User: Here is a DUF1931 domain-containing protein from Massilia sp. KIM, possibly just one domain of it, and an 87-residue minibinder. How does the starting design sit?

Target: MAVMNIPKFERFFRAAASLDIDKEDLRRYDEFVNREIADLLVRGQATAKANDRDVIEPHDLPITKGLQESIHAFRALDEDIALQDVLDQLTRLPVLDMEYSDETRARLPEIAGGLSVALARSFKIVDPDLKNPMSRDWDKAFKLFDLLL

Starting binder: SEEEELIRKLRRLLRKVRRLRDSGIGREAFRRRLHRLKREFASLIAEYDAWFDERGGDSERAREMLALLSEIFDILVEVKEEAERRQ

Here is the predicted structure of the unmutated complex.
């Protein structure tokens, strides 16, 4: 996390859900984003294999309607923040049996952005009055995502 | 209205999850009901997000819907963890 642009991260969460995310939260955020991206890619691999392909394409990723909506919201929110550039450096590709297309790799930062919008909104479901997520709130947000899978 | 219909759906789901929590139904019926309610919850979250994106902002309606979603979430977590302990 040493190279993450903390001010962009803070502005994003304030804009998305009126949340004050601090430096200590970046660890949990990194865990969330990379866990969810890895899950999408593992499931994308299964789709590619089922269609006799050896490269994961963007359409192999199980992007729900809800996540598509969150990606659209992210694009609008990010025009003034440019968090997507930071997310490009933070998204780590899991080691899979299969390669990722250039298009898939290029889309991962905006998918991470959409997941970030979904996460920010999930905190308000965890606790509608939440301003400063603590470790317990992060645990509940993870439970929410597990519940919906 | 759209807001009133969404609030009615949320209140209905809240009643359903409360009934499941308080039920004495068999283990298999419980799992089927829980699965169905989780899907309904996911659908209503997506519906809320779409409504929020169109109407935006911090509003009394948004707070009311979030309170309902929050309570449904709490009950579903409670119910899911109870089901896991029974296994």
């Amino acid at each position: 996390m040493a190279v993450m642009n903390i001010p962009k991260f803070e502005r994003f969460f304030r804009a998305a859900a009126s949340l004050d995310i601090d430096k200590e939260d970046l660890r949990r955020y990194d865990e969330f984003v990379n866990r969810e991206i890895a899950d999408l890619l593992v499931r994308g691999q299964a789709t590619a294999k089922a269609n006799d392909r050896d490269v994961i394409e963007p359409h192999d990723l199980p992007i729900t309607k809800g996540l598509q909506e969150s990606i659209h919201a992210f694009r609008a929110l990010d025009e003034d923040i440019a968090l997507q550039d930071v997310l490009d450096q933070l998204t780590r590709l899991p080691v899979l049996d299969m390669e990722y297309s250039d298009e898939t790799r290029a889309r991962l930062p905006e998918i991470a952005g959409g997941l970030s919008v979904a996460l920010a909104r999930s905190f308000k479901i965890v606790d509608p009055d939440l301003k400063n997520p603590m470790s317990r709130d992060w645990d509940k947000a993870f439970k929410l995502f597990d519940l919906l899978l | 209205s759209e807001e009133e219909e969404l609030i009615r759906k949320l209140r209905r789901l809240l009643r359903k999850v409360r009934r499941l929590r308080d039920s004495g139904i068999g283990r298999e019926a419980f799992r089927r009901r829980l699965h169905r309610l989780k899907r309904e919850f996911a659908s209503l979250i997506a519906e809320y997000d779409a409504w929020f994106d169109e109407r935006g902002g911090d509003s009394e309606r948004a707070r009311e819907m979030l309170a309902l979603l929050s309570e449904i979430f709490d009950i579903l977590v409670e119910v899911k963890e109870e089901a896991e302990r029974r296994q």

Reply: All structures and binding changes here are computed, and none is confirmed by measurement. The binder uses its second and third helices. Its Phe41, Ile45, Leu69, Phe73 and Leu76 cover a hydrophobic patch formed by target Ile125, Val126, Leu144, Leu147 and Leu148. Binder Asp53 and Glu81 form salt bridges with target Arg121 and Lys143, respectively.

User: Estimate whether the binder mutations Phe41Trp/Leu69Phe improve, impair or maintain binding.

Reply: They likely impair it severely. Position 41 still meets target Leu144, Leu147 and Leu148, and position 69 still meets target Ile125, but binder Phe73 shifts off that isoleucine. The larger rings may crowd an already filled patch.

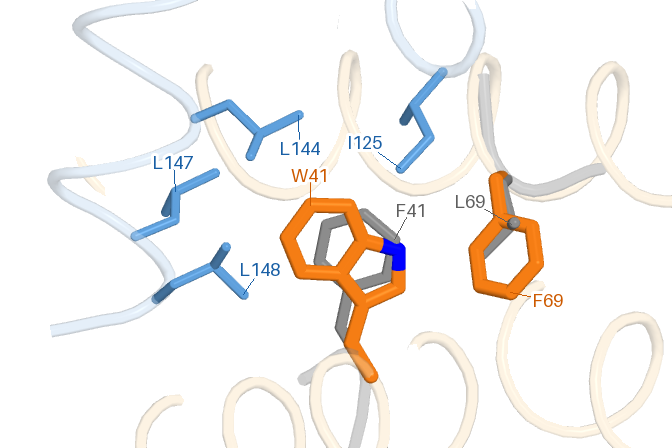
Phe41Trp/Leu69Phe near target Ile125, Leu144, Leu147 and Leu148, with old side chains gray, new ones orange and target residues blue. Dashes in these pictures mark polar contacts in a single prediction; the discussion ignores those that don't recur across predictions.

User: If we swap in Phe41Val/Phe52Tyr, does the binder hold on any differently?

Reply: Yes, it is predicted to hold far worse, and cannot be placed reliably. Valine may be too short to reach the target leucines that Phe41 covers. Phe52 has no consistent contact to lose, though its mutation could contribute.

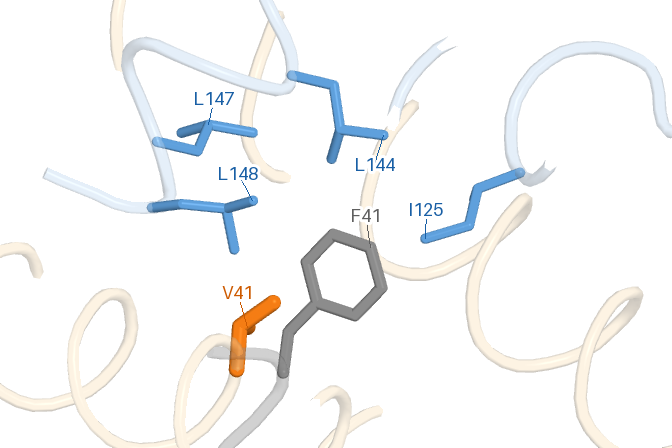
Phe41Val beside target Leu144, Leu147 and Leu148.

User: What's the binding outcome of Lys38Arg/Asp53Asn?

Reply: A predicted improvement, making this mutant the parent sequence, the best so far and the base for further mutations. Lys38 only rests against target Leu147, whereas Arg38 also hydrogen-bonds to the backbone of target Asp146 and Leu147. Its guanidinium plausibly suits the carbonyls at that helix end. Asn53 trades the salt bridge with target Arg121 for a hydrogen bond. Either mutation could carry the gain.

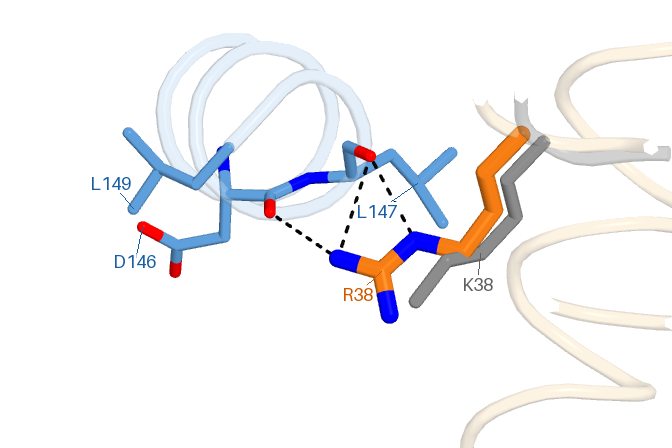
Lys38Arg beside target Asp146, Leu147 and Leu149.

User: Does Ala42Tyr/Ser70Phe/Phe73Met strengthen the hold?

Reply: No, predicted binding gets much weaker, with no dependable pose. In the parent, Ala42 grazes target Leu148, Ser70 hydrogen-bonds to the backbone of target Ile125, and Phe73 spans the hydrophobic patch. Adding bulk while removing a hydroxyl and the central ring could hurt in several ways.

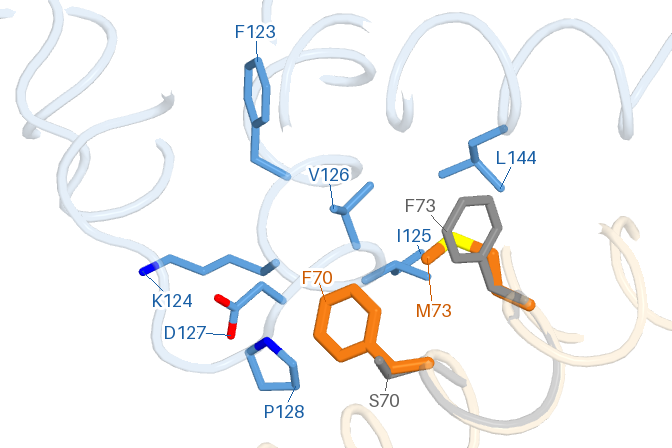
Phe73Met and Ser70Phe laid onto the parent's pose, near target Ile125, Val126, Pro128 and Leu144.

User: Estimate the effect of Asp49Ser/Leu66Met.

Reply: It likely impairs binding. Ser49 gives up the aspartate's salt bridge to target Arg121 and only brushes that residue and target Glu69. Met66 keeps target Pro128 but loses Lys124, and binder Ile45 and Phe73 slip off target Ile125. Serine probably offers too little to replace what it removes.

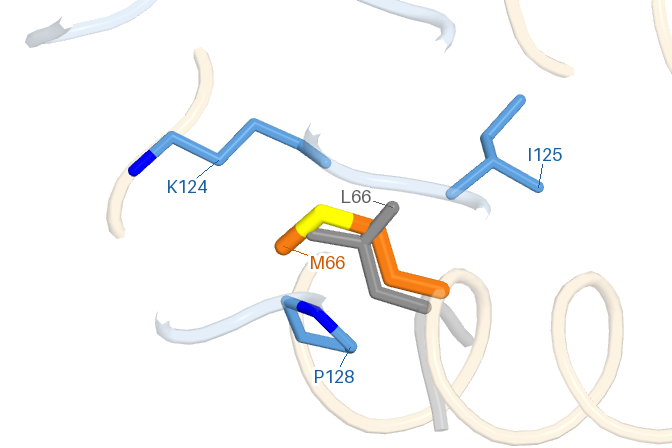
Leu66Met beside target Lys124, Ile125 and Pro128.

User: With Asp49Phe/Ala62Gln/Asp74His, does the binder hold on any differently?

Reply: Yes, it is expected to hold better, and this becomes the parent sequence. Phe49 replaces the salt bridge by lying against target Gly66, Ala118 and Arg121, where small residues plausibly leave room for a ring. His74 touches target Val126 and hydrogen-bonds to its backbone, where the aspartate made no steady contact. Binder Asn53 gains a hydrogen bond to target Glu69. Position 62 stays off the interface, so 49 and 74 are the likelier contributors.

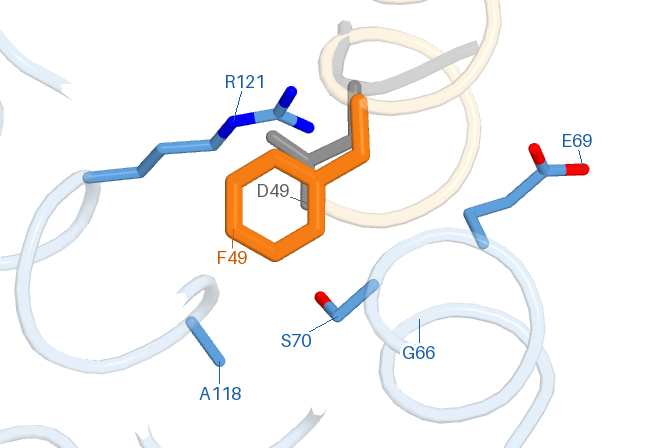
Asp49Phe among target Gly66, Glu69, Ala118 and Arg121.

User: What's the outcome of Ala50His/Asn53Asp/Phe73Val?

Reply: A large predicted reduction, with the binder's placement uncertain. Ala50 and Asn53 both meet target Glu69 in the parent, so histidine might crowd it and aspartate repel it. Valine at 73 would also cover much less of the hydrophobic patch.

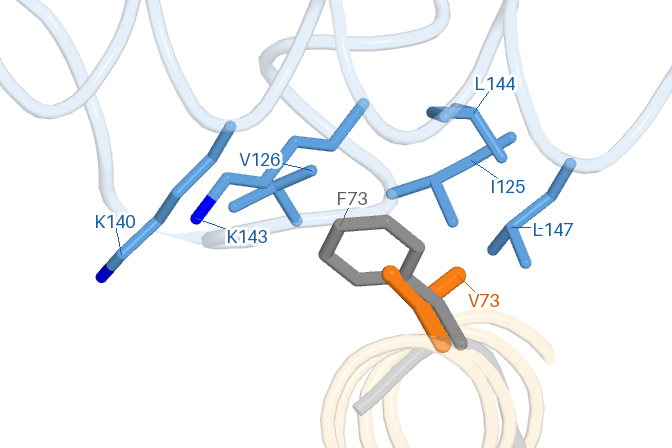
Phe73Val near target Val126, Lys140, Leu144 and Leu147.

User: Does Ala46Gln/Leu66Tyr/Ser70Met strengthen binding?

Reply: No, it is predicted to be far weaker, and no trustworthy pose emerges. Ala46 sits against target Lys65, Leu66 against target Lys124 and Pro128, and Ser70 bonds to the backbone of target Ile125 and Val126. Larger side chains may not fit, and methionine cannot replace serine's hydroxyl.

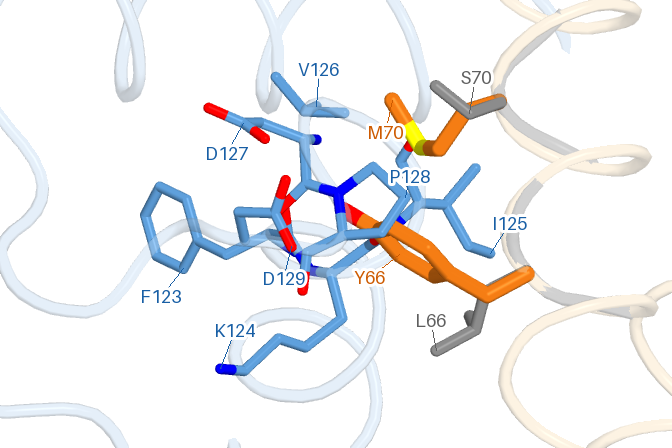
Leu66Tyr/Ser70Met laid onto the parent's pose, near target Lys124, Ile125, Val126 and Pro128.

User: Estimate how Arg39Gln/Ala42Ile/Leu76Tyr affects binding.

Reply: It likely impairs it. Position 39 stays out of contact. Ile42 reaches target Leu147, which Tyr76 touches just as leucine does. However, binder Arg38 loses its bond to target Asp146, and Phe41 leaves target Leu148. Extra bulk around that helix end may displace useful neighbors.

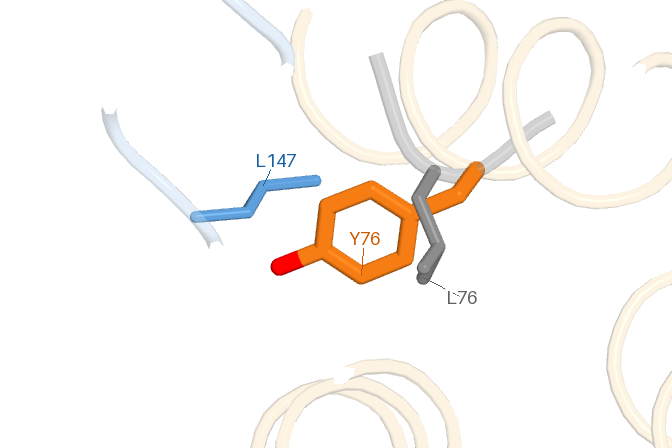
Leu76Tyr beside target Leu147.

User: If we swap in Phe49Leu/Asn53Ala, does the hold change?

Reply: Yes, the modelled hold is much weaker. Leu49 keeps target Arg121 but misses Gly66 and Ala118, while Ala53 cannot make asparagine's hydrogen bonds to target Glu69 and Arg121. Hydrophobicity alone seems insufficient here, though the two losses cannot be separated.

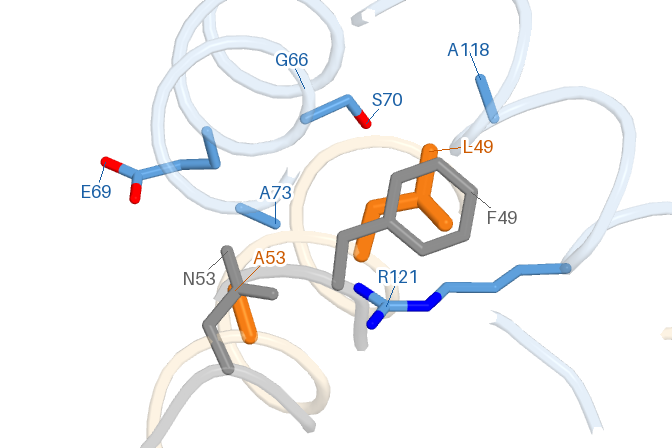
Phe49Leu/Asn53Ala near target Gly66, Glu69, Ala118 and Arg121.

User: What's the binding outcome of Ala29Glu/Arg39Val?

Reply: No meaningful shift is predicted, and the parent sequence stays. Neither position, both on the second helix, contacts the target consistently before or after, which probably explains the tolerance.

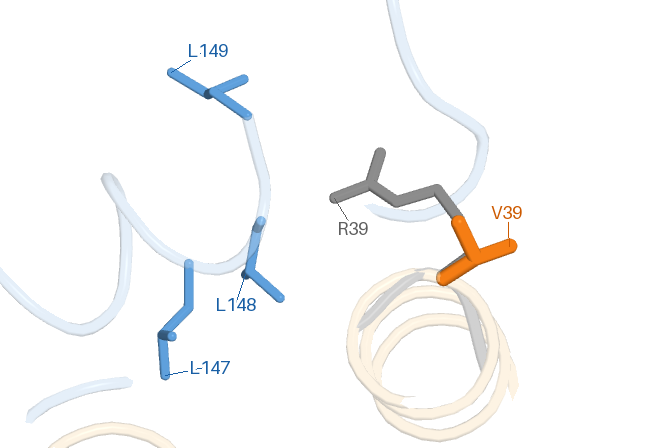
Arg39Val with target Leu147, Leu148 and Leu149.

User: Does Arg38Ile/Ala42Ile/Glu81Tyr strengthen the hold?

Reply: No, predicted binding drops sharply. Ile38 still touches target Leu147 but loses arginine's backbone bonds, and Tyr81 leans on target Lys143 without a salt bridge. Ile42 meets target Leu148 as binder Phe41 and Ile45 lose it. The new nonpolar contacts apparently cannot repay these losses.

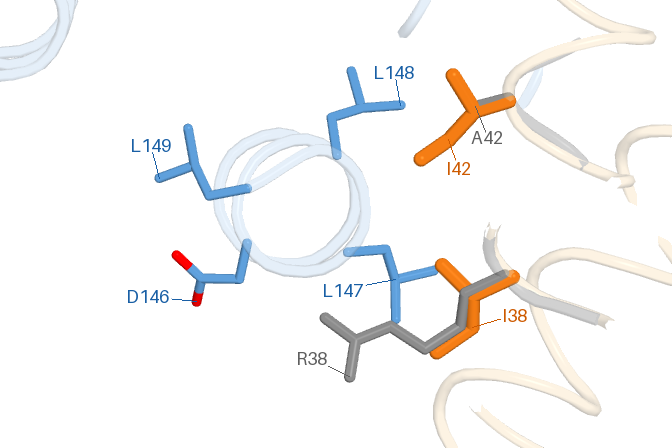
Arg38Ile/Ala42Ile beside target Asp146, Leu147 and Leu148.

User: Estimate the effect of Arg39Val/Leu76Phe.

Reply: It likely impairs binding. Phe76 keeps leucine's contact with target Leu147, but binder Val77 loses target Lys143 and Leu147, and Phe41 loses target Leu148. Since Arg39Val makes no contact and is tolerated alongside Ala29Glu, the ring at 76 is the probable cause.

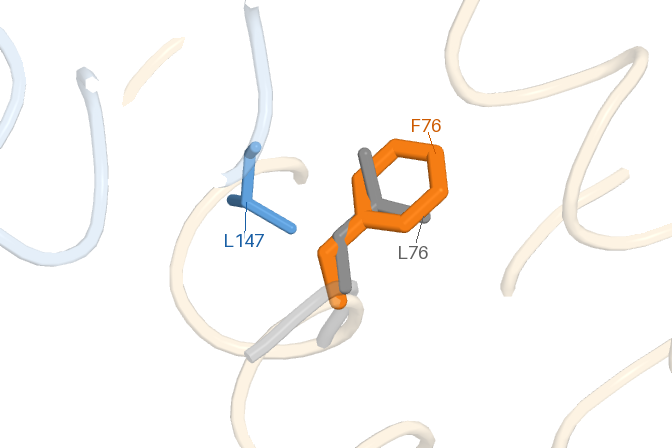
Leu76Phe beside target Leu147.

User: With Phe49Asn/Gly57Arg, does the binder hold on any differently?

Reply: Yes, it is expected to lose hold. Asn49 only skims target Arg121, leaving the site that phenylalanine fills, and binder Ala50 and Asn53 lose contacts with target Glu69. Position 57 lies in a loop and touches no target residue, although replacing its glycine could strain that loop.

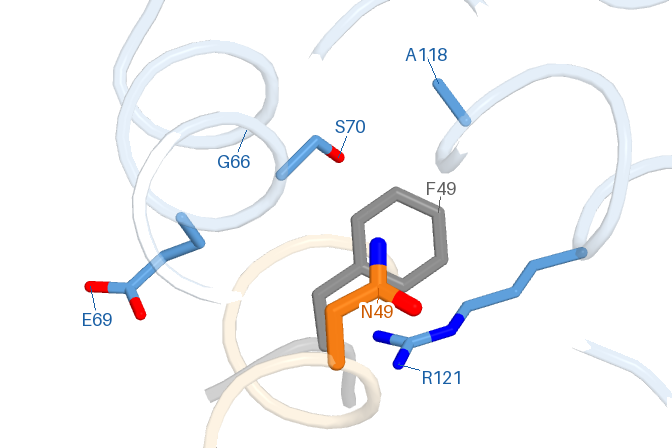
Phe49Asn near target Gly66, Glu69, Ala118 and Arg121.

User: What's the outcome of Val17Ala/Ser43Glu?

Reply: Predicted binding is essentially unchanged, so the parent sequence remains. Neither position 17 on the first helix nor 43 on the second engages the target. Contacts with target Leu147 shift from binder Phe73 and Val77 to Phe41, at no evident cost.

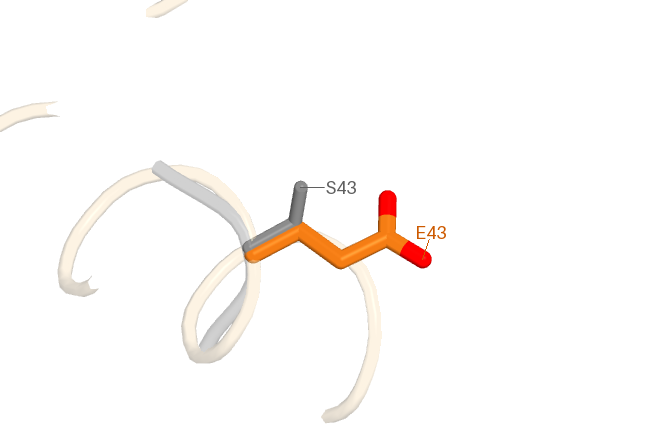
Ser43Glu, with no target residue close enough to draw.

User: Does Arg38Tyr/Phe73Thr/Glu81Asp strengthen binding?

Reply: No, it is predicted to be far weaker. Tyr38 touches target Leu147 without the backbone bonds. Thr73 retains only target Leu144, losing Val126, Lys140 and Leu147. Asp81 no longer pairs with target Lys143, presumably because it is shorter than glutamate.

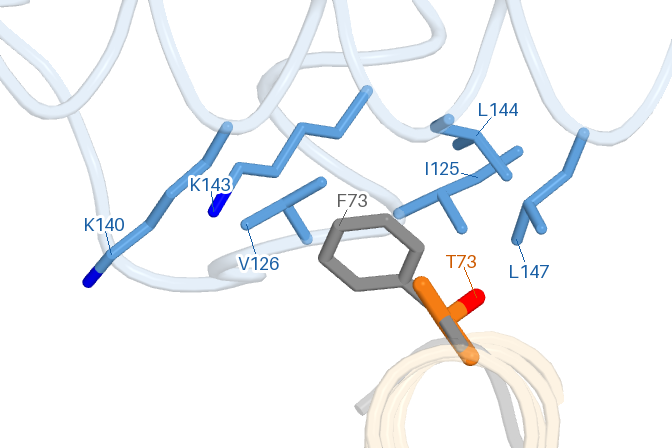
Phe73Thr near target Val126, Lys140, Leu144 and Leu147.

User: Estimate what Phe52Lys/Leu66Ile/Lys80Gln does to binding.

Reply: It likely impairs it severely, leaving no reliable bound arrangement. In the parent, Phe52 lies against target Arg121, Leu66 against target Lys124 and Pro128, and Lys80 against target Leu147. Lysine at 52 might repel the arginine, but the cause is unresolved.

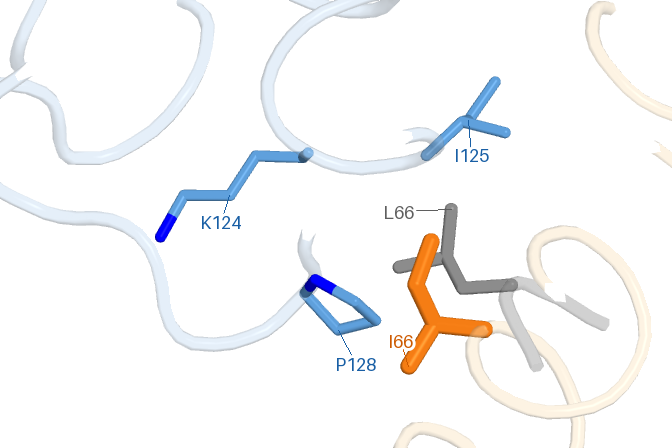
Leu66Ile beside target Lys124, Ile125 and Pro128.

User: If we swap in Asn53Phe/Leu76Met, does the hold change?

Reply: Yes, the computed hold is far weaker. Phe53 abandons the hydrogen bonds to target Glu69 and Arg121 and rests on target His72 and Ala73 instead, while binder Phe49 loses target Gly66. Met76 keeps target Leu147. The contacts point toward position 53, though methionine may share the cost.

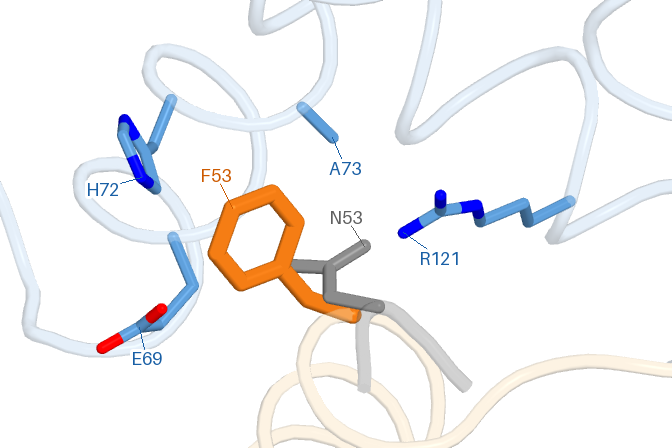
Asn53Phe near target Glu69, His72, Ala73 and Arg121.

User: What's the binding outcome of Phe49Asp/Phe73Trp/Glu81Asp?

Reply: A predicted reduction. Asp49 regains the salt bridge to target Arg121 but gives up the ring's contacts with target Gly66 and Ala118. Trp73 covers much the same patch, exchanging target Lys140 for Lys143. Asp81 loses its salt bridge, and binder Arg38 its backbone bonds. Tryptophan's own effect is therefore unclear.

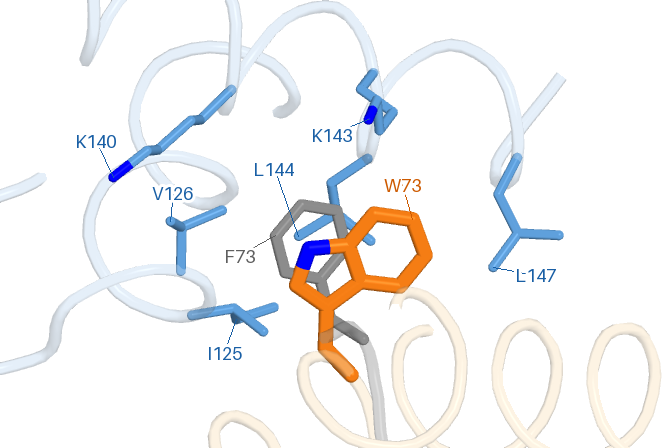
Phe73Trp near target Val126, Lys140, Lys143, Leu144 and Leu147.

User: Which design is best overall?

Reply: The one carrying Lys38Arg/Asp49Phe/Asp53Asn/Ala62Gln/Asp74His. It is predicted to bind far better than the start, with a confidently modelled interface.

Final binder: SEEEELIRKLRRLLRKVRRLRDSGIGREAFRRRLHRLRREFASLIAEYFAWFNERGGDSERQREMLALLSEIFHILVEVKEEAERRQ

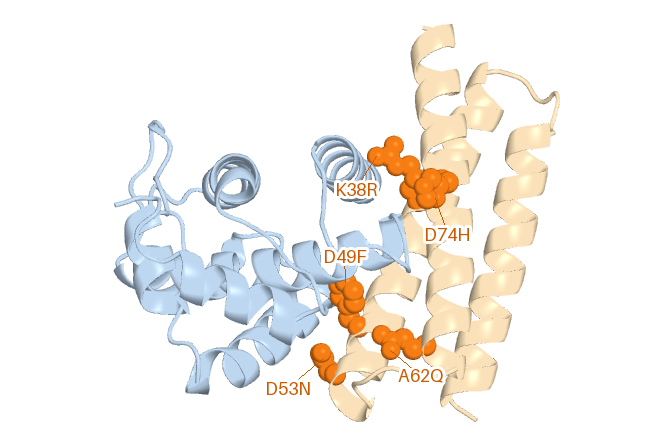
The final complex, target pale blue and binder pale orange, with side chains that differ from the start as orange spheres.

User: So what does this target want from a binder?

Reply: The predictions favor a closely fitted hydrophobic center: binder Phe41, Ile45, Leu69, Phe73 and Leu76 over target Ile125, Val126, Leu144, Leu147 and Leu148. Beside it, they favor an aromatic ring at 49 against target Gly66, Ala118 and Arg121, with Phe52 also on that arginine and Leu66 on target Lys124 and Pro128.

Around the edge, they favor precise polar partners: Arg38 for the backbone of target Asp146 and Leu147, neutral Asn53 between target Glu69 and Arg121, Ser70 and His74 for the backbone around target Val126, and Glu81 for target Lys143.

They disfavor shrinking the rings at binder positions 41, 49 and 73, enlarging 42, 70 or 76, and trading the polar anchors for nonpolar bulk. Positions 17, 29, 39 and 43 appear tolerant. Because the mutations come in groups, these preferences are inferences, firmest where several mutants agree.